# Shaping a minibinder against a KOW domain-containing protein

The surface that the binder covered was made of hydrophobic side chains on short strands and loops, bordered by arginines and by phenylalanines from both ends of the chain. It belonged to a KOW domain-containing protein from Sar, and the sequence used may be a single domain of it.

Target: MVNFPFLTPGKVVIILQGRFAGKKAIIVKTFEGTYERKFGHALVAGIERAPLRVTKSMSKKKIAKRSKCKPFVKFINLRHIMPTRYQVDIDVKSVLKASDLAPDAQKDRTEAKKRVKELFNARYLQKPGNNPGIKFFYEKLRF

Starting binder, 65 residues: LEELYRYVLRRVEIIGSEEHYEGFMMMSTHLIEKGEFDFLRDDLETMVRFLKRFYPKAFLDDPHN

Folding the sequences together gives this model.
């Protein structure tokens, strides 16, 4: 029954354990803990492989190739994420539902991941605006 | 538990990343305030494994490693 008011939709977090340890993700939705699972979980969408830098001098073909990212979508235990101060304006809930990750919905998962990829690729090519979280989200962490 | 907390805090301070420091403090102070010490222990142990994997140089001068 641990609640984290700072883990809201759009919050950028870092994954601490598992296949995606060291990767950044956005909180899509959080789920409360129970007596049997005290540590709630979150539906997250993140970047497994960050896009490359693009410039206006590049051809449209080169820009399209370099701006693609590889996303991931997953339920993550809250003890395996670390919050950051960053919040982003990427509306992942418009393309990703918790039901897309149901055990018997492998095709729904694949299609949701494709929609998330399109969303992330499109946002990367837009100007970040006044949101430093966008730059942080797309940058590869340097260890 | 207190020793583990100070150990992790020192590793985060050596790394010098404001993002990691702020994230660690945000999570740990919330858990301490709520008295969720089992969660805090799990989080600290996870942090040690994470930091050793990604910031091994922060552990080179630790006599406990």
């Amino acid at each position: 029954m641990v609640n984290f008011p700072f883990l809201t939709p759009g919050k950028v977090v870092i994954i601490l354990q598992g296949r995606f340890a060291g990767k950044k993700a956005i909180i899509v939705k959080t789920f409360e803990g129970t007596y049997e699972r005290k540590f709630g979980h979150a539906l997250v969408a993140g970047i497994e492989r960050a896009p490359l830098r693009v410039t206006k001098s590049m051809s449209k073909k080169k820009i399209a190739k370099r701006s693609k990212c590889k996303p991931f979508v997953k339920f993550i235990n809250l003890r395996h994420i670390m919050p950051t101060r960053y919040q982003v304006d990427i509306d992942v809930k418009s393309v990703l539902k918790a039901s897309d990750l149901a055990p018997d919905a492998q095709k729904d998962r694949t299609e949701a991941k494709k929609r998330v990829k399109e969303l992330f690729n499109a946002r990367y090519l837009q100007k970040p605006g006044n949101n430093p979280g966008i730059k942080f989200f797309y940058e590869k962490l340097r260890f | 538990l207190e020793e583990l907390y100070r150990y992790v805090l020192r590793r985060v301070e050596i790394i010098g990343s404001e993002e990691h420091y702020e994230g660690f403090m945000m999570m740990s102070t919330h858990l301490i305030e709520k008295g969720e010490f089992d969660f805090l222990r799990d989080d600290l142990e996870t942090m040690v494994r994470f930091l050793k994997r990604f910031y091994p140089k922060a552990f080179l001068d630790d006599p406990h490693n």

All structures and binding outcomes here were computed predictions, and none was measured in an experiment.

The binder's second helix ran from target Arg85 and Tyr86, past Met82 and Pro83, to Phe4 and Phe6. Its third helix ran from target Arg79, across Leu16, to Phe143. Each step altered the best design so far, called the template, and changes were carried forward only when they improved predicted binding.

## The third helix and its flanking loop

The first step put tryptophan in place of Phe50, and the predicted hold on the target became looser. Phenylalanine had rested against target Leu16, Gly22 and Phe143, whereas the variant could not be placed reliably. The larger ring may have been hard to accommodate in this version of the interface.

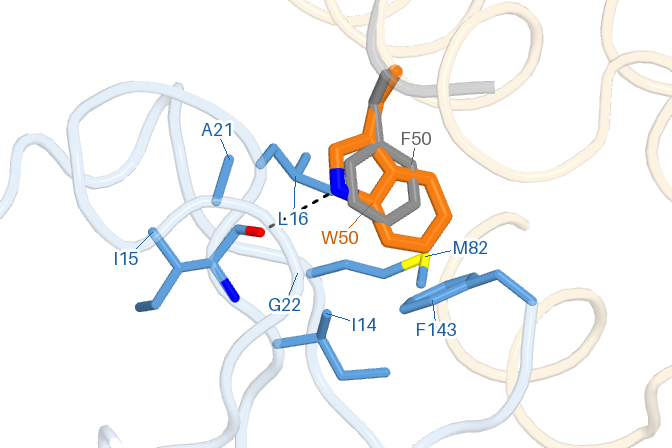
Tryptophan (orange) in place of binder Phe50 (gray), with target residues in blue, including Leu16, Gly22 and Phe143. Only one of the repeated predictions is pictured each time, with dashes for its possible hydrogen bonds; the text goes by what most predictions agree on, which may be fewer bonds.

With serine in place of Arg53 and phenylalanine in place of Tyr55, the design was probably a far weaker binder than the template. Arg53 had only grazed target Gly18 and Ala21, while Tyr55 had leaned on target Phe143. No dependable pose emerged, and the loss of the charge could not be separated from that of the hydroxyl.

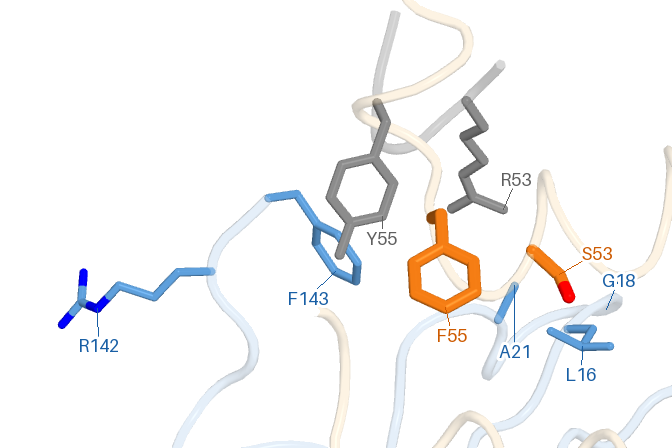
Serine and phenylalanine in place of binder Arg53 and Tyr55, laid onto the template's pose near target Gly18, Ala21 and Phe143.

For tyrosine in place of binder Phe39 together with asparagine in place of Phe50, predicted affinity was much lower. The ring at 39 had contacted target Val2, Phe4, Leu78, Arg79 and the target's own Phe39. Both changes brought polar groups to largely hydrophobic sites, a plausible cost, although the variant's placement was too uncertain to show it.

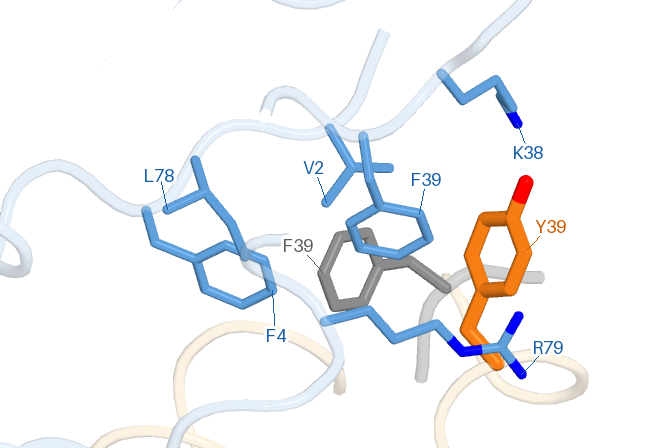
Tyrosine in place of binder Phe39, near target Val2, Phe4, Leu78 and Arg79.

## Around the target's arginines and Met82

Isoleucine in place of Glu19 made the modelled hold far looser. The glutamate had formed a salt bridge with target Arg85, hydrogen-bonded to Tyr86 and touched Phe136. A hydrocarbon side chain can make neither polar interaction, which may explain why the variant had no convincing pose.

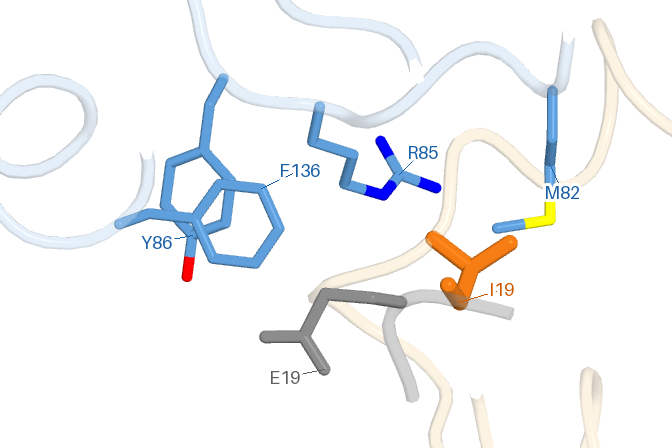
Isoleucine in place of binder Glu19, near target Arg85, Tyr86 and Phe136.

Asparagine in place of Glu22, combined with glutamate in place of Asp42, probably gave a much weaker binder. The original acids had formed salt bridges with target Arg85 and Arg79, respectively. One change removed a charge and the other extended its reach, but neither was tested alone, and the new contacts could not be read reliably.

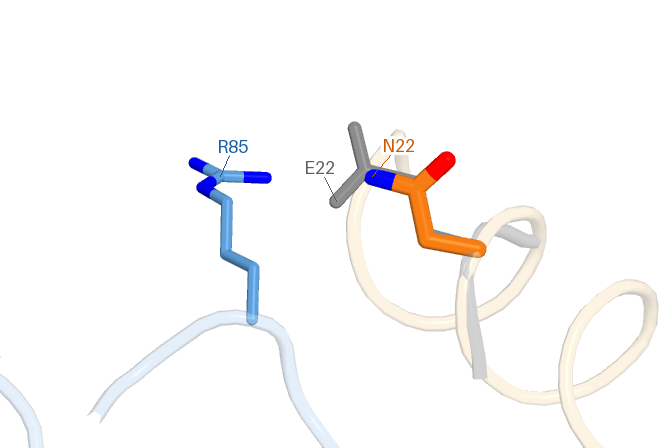
Asparagine in place of binder Glu22, laid onto the template's pose beside target Arg85.

With lysine in place of Phe24, computed affinity was far lower. Phe24 had only brushed target Met82, so its target contacts did not explain the loss, and the variant's pose was unclear. The ring may have supported the binder's own core, where a charge would be costly.

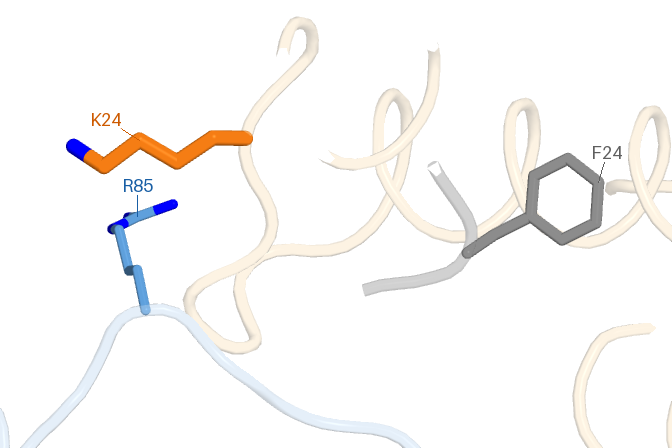
Lysine in place of binder Phe24, laid onto the template's pose with target Arg85 shown.

Tryptophan in place of Asp43 made the predicted hold far tighter. The aspartate had scarcely reached target Arg79. Tryptophan lay against target Leu16, Arg79 and Met82 and hydrogen-bonded to the backbone of Ile81. Its indole ring offers both a broad nonpolar face and an NH donor, which apparently suited a hydrophobic patch with accessible backbone. Although binder Met27 lost contact with target Phe6, this variant replaced the starting design as the template.

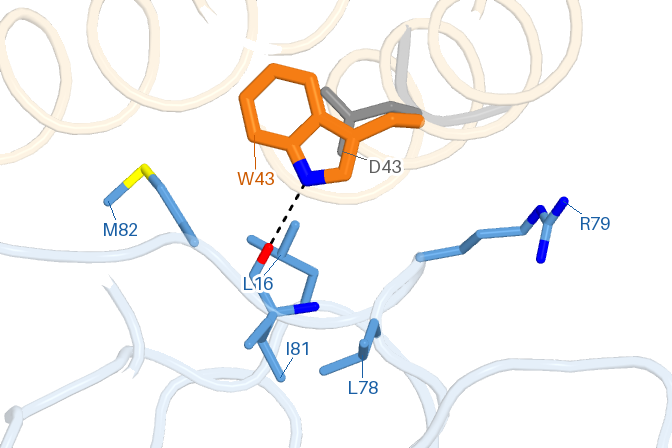
Tryptophan in place of binder Asp43, near target Leu16, Arg79, Ile81 and Met82.

## The target's N-terminal loop and the charged rim

With tryptophan in place of binder Phe39, the design probably bound as well as the new template. It kept the contacts with target Phe4, Leu78 and Arg79 and also reached Val2. Phenylalanine seemed to supply enough aromatic surface already, and it stayed.

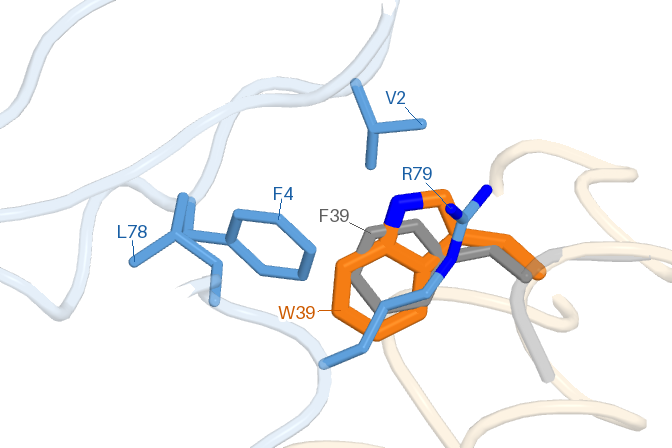
Tryptophan in place of binder Phe39, near target Val2, Phe4, Leu78 and Arg79.

For tyrosine in place of His30, predicted affinity was similar. Both rings hydrogen-bonded to the backbone of target Asn3 and lay along Phe4, Pro5 and Phe6. Tyrosine's additional packing against Asn3 brought no evident benefit.

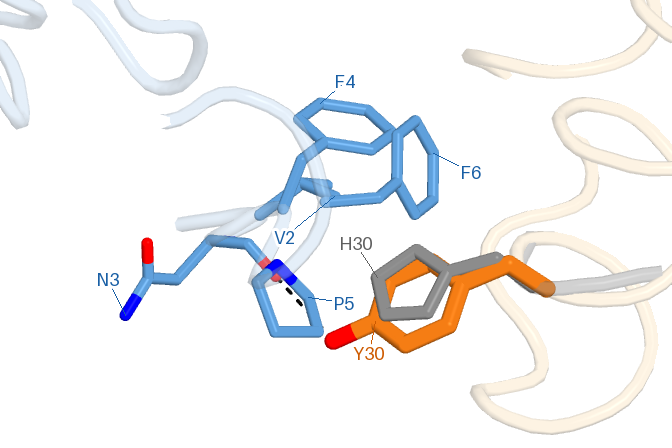
Tyrosine in place of binder His30, beside target Asn3, Phe4, Pro5 and Phe6.

Leucine in place of Met26 left the modelled hold neither tighter nor looser. Each side chain covered target Phe6 and Pro83, suggesting that a medium-sized hydrophobic residue served here whether or not it was branched.

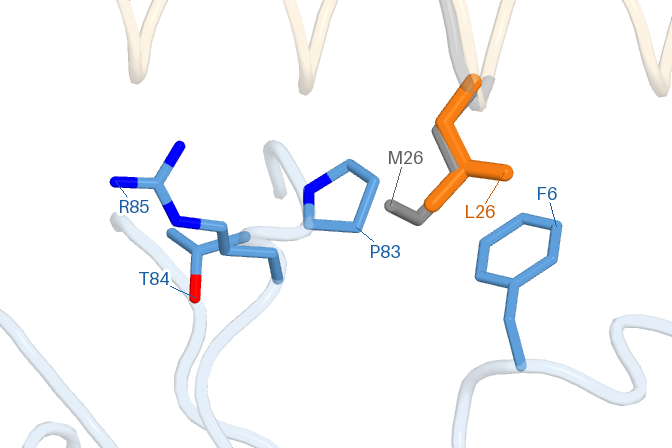
Leucine in place of binder Met26, near target Phe6 and Pro83.

Aspartate in place of Glu18 probably gave an equally good binder. In this template Glu18 formed a salt bridge with target Arg85, which the shorter acid hardly reached. That bridge may have been dispensable because binder Glu19 and Glu22 also paired with the same arginine.

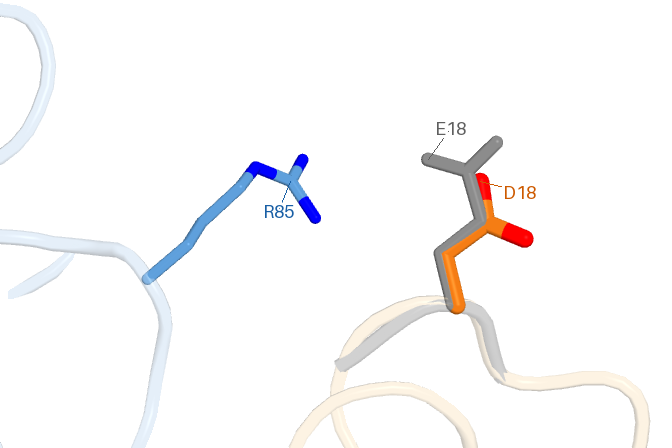
Aspartate in place of binder Glu18, beside target Arg85.

With lysine in place of Glu36 and glutamate in place of Asp42, expected affinity was much lower. Glu36 had touched target Val2 and Asp42 had paired with target Arg79, but the variant had no trustworthy pose. Glutamate at 42 had now appeared in two large losses, which made it a suspect, although its companion changes could also have been responsible.

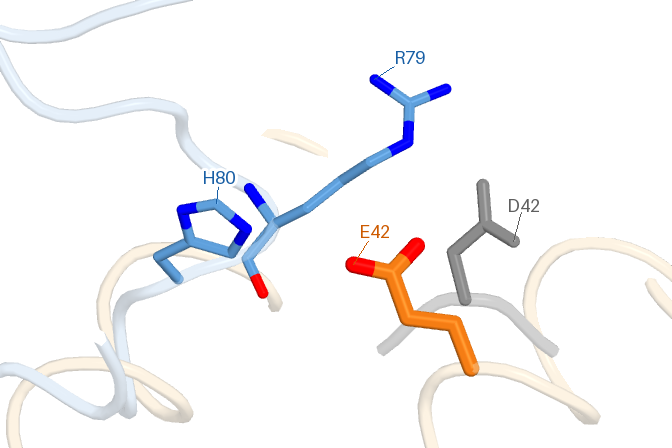
Glutamate in place of binder Asp42, laid onto the template's pose near target Arg79 and His80.

Methionine in place of Glu36 left the predicted hold about the same. It preserved the contact with target Val2 and extended to Phe4. This loop position apparently did not require a negative charge, nor did it reward extra hydrophobic contact.

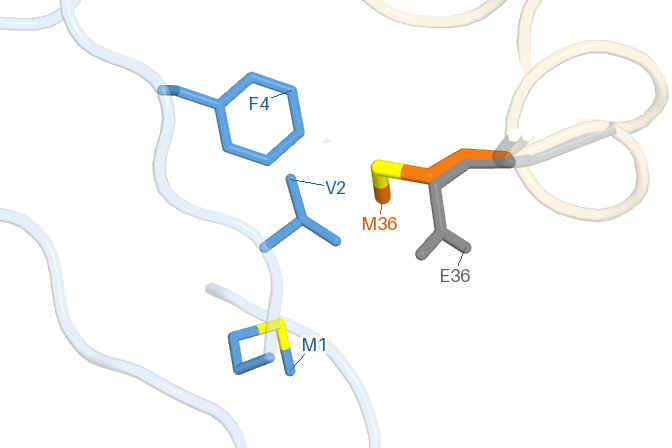
Methionine in place of binder Glu36, near target Met1, Val2 and Phe4.

The variant with phenylalanine in place of Leu31 was probably a weaker binder than the template. The ring kept leucine's contact with target Phe4 and added Val2, while binder Met27 regained target Phe6. However, binder Phe39 left target Phe4, Leu78 and Arg79 and met target Phe39 instead. The added bulk seemed to have displaced a useful neighbor.

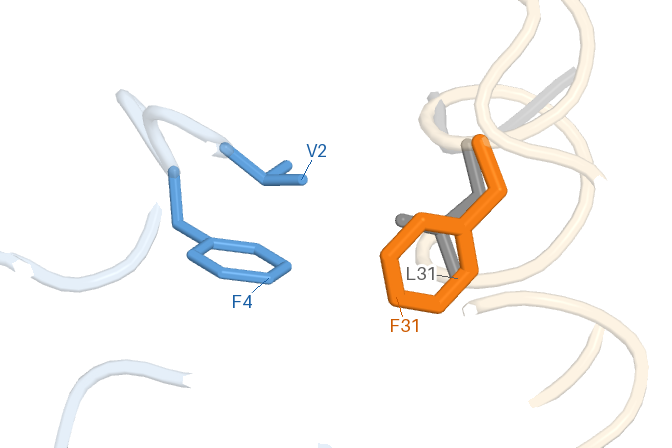
Phenylalanine in place of binder Leu31, near target Val2 and Phe4.

For arginine in place of His30, computed affinity was similar. Arginine reproduced the hydrogen bond to the backbone of target Asn3 and the packing along Phe4, Pro5 and Phe6. Binder Met27 and Lys34 picked up target Phe6 and Val2, respectively, to no clear advantage. The template still carried only the Trp43 change.

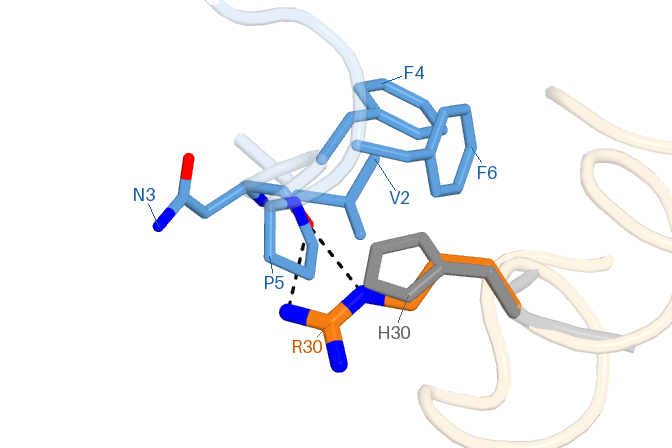
Arginine in place of binder His30, beside target Asn3, Phe4, Pro5 and Phe6.

## The target's strands and the binder's first helix

Tryptophan in place of Phe50, now alongside Trp43, made the predicted hold tighter. It retained target Leu16, Gly22 and Phe143, reached Ile14, Met82 and Leu141, and hydrogen-bonded to the backbone of Ile15. The same change had been unfavorable in the starting design, which differed only at position 43. Trp43 may have anchored the helix so that a second indole could settle against the strands. Trp50 joined the template.

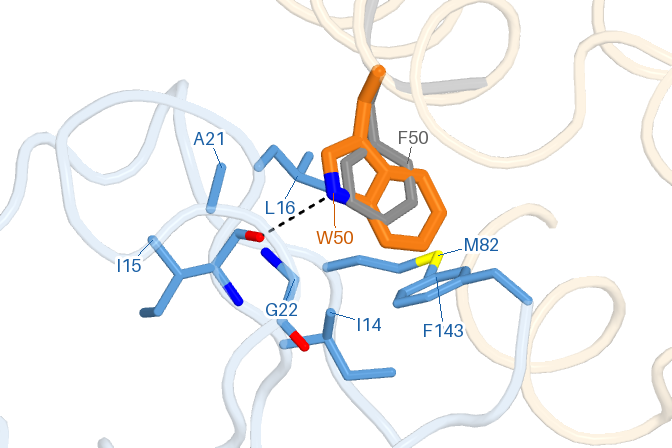
Tryptophan in place of binder Phe50, near target Ile14, Ile15, Leu16, Met82 and Phe143.

Arginine in place of Tyr7, together with alanine in place of Val8, probably produced a stronger binder. Neither first-helix position made lasting contact with the target before or after, though binder Thr46 gained a contact with target His80. The effect was presumably indirect, perhaps through the way the helices packed, and could not be assigned to either change alone. Both entered the template.

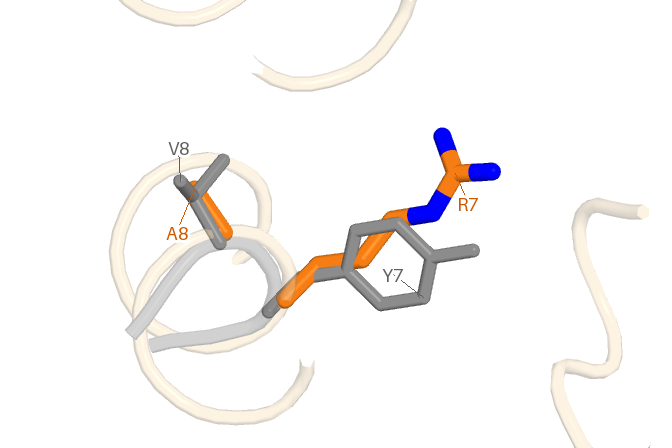
Arginine and alanine in place of binder Tyr7 and Val8, with no target residue close enough to be drawn.

## The target loops along the second and third helices

With phenylalanine in place of His30 and glutamine in place of Asp42, predicted affinity was similar. Phenylalanine gave up the hydrogen bond to target Asn3, kept the neighboring packing and added Val2. Glutamine stayed against target Arg79, trading the salt bridge for a hydrogen bond. Elsewhere, binder Phe39 met target Phe39, binder His20 and Trp50 lost target Leu141, and binder Thr46 lost target His80. Neither original polar interaction seemed essential in this combination, and the template was retained.

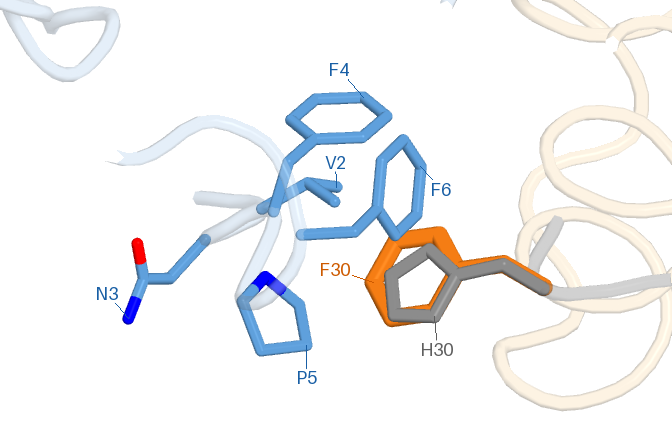
Phenylalanine in place of binder His30, beside target Val2, Asn3, Phe4, Pro5 and Phe6.

Asparagine in place of Gly23 left the modelled hold neither tighter nor looser. Glycine had only skimmed target Met82 and Pro83. Asparagine pressed against both and Thr84, and hydrogen-bonded to the Pro83 backbone. Binder Met26 and Phe39 also gained target Arg85 and Val2, respectively. However, binder Glu19 lost its hydrogen bond to target Tyr86, and binder His20 left target Met82 and Leu141, so gains and losses may have cancelled. Glycine stayed.

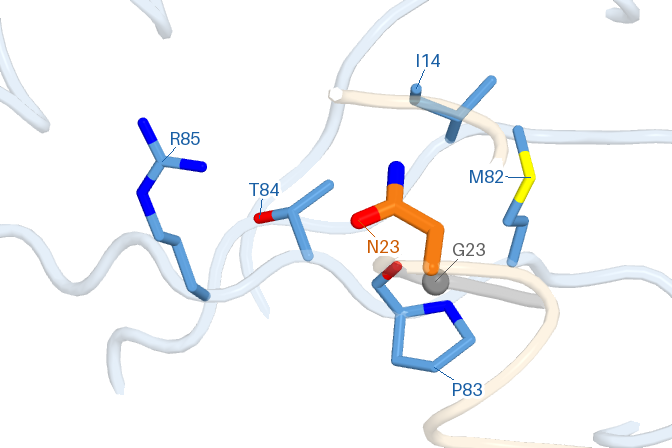
Asparagine in place of binder Gly23, near target Met82, Pro83 and Thr84.

## The whole interface

The best design carried Arg7, Ala8, Trp43 and Trp50. It was predicted to bind far better than the start, with a confidently modelled interface.

Final binder: LEELYRRALRRVEIIGSEEHYEGFMMMSTHLIEKGEFDFLRDWLETMVRWLKRFYPKAFLDDPHN

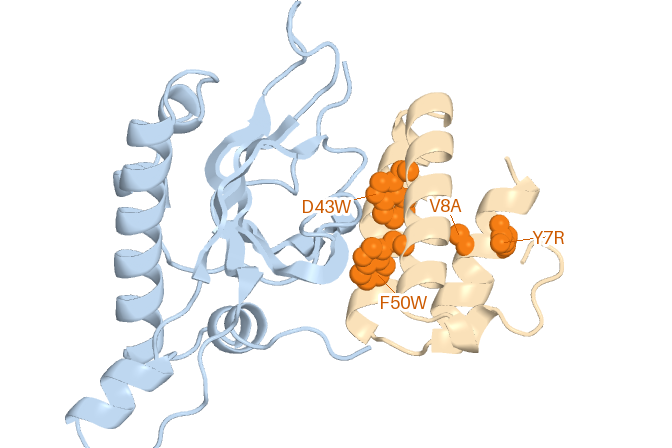
The final complex, with the target pale blue, the binder pale orange and the side chains that differ from the start as orange spheres.

The predictions favored tryptophans at binder positions 43 and 50, each covering target Leu16 and Met82 while hydrogen-bonding to strand backbone. Trp43 gave the largest gain, and Trp50 helped only once Trp43 was present. Away from the interface, they favored keeping Phe24 and adding Arg7 with Ala8.

Around that center, the predictions supported glutamate at 19, facing target Arg85 and Tyr86. Toward the target's N-terminal loop, they accepted phenylalanine or tryptophan at 39, methionine or leucine at 26, and a ring or arginine at 30. Extra contacts along this loop brought no predicted gain.

They argued against isoleucine at 19, lysine at 24 and phenylalanine at 31. They also disfavored the pairs Ser53 with Phe55, Tyr39 with Asn50, and Glu42 with either Asn22 or Lys36, although the share of each change within those pairs remained unknown.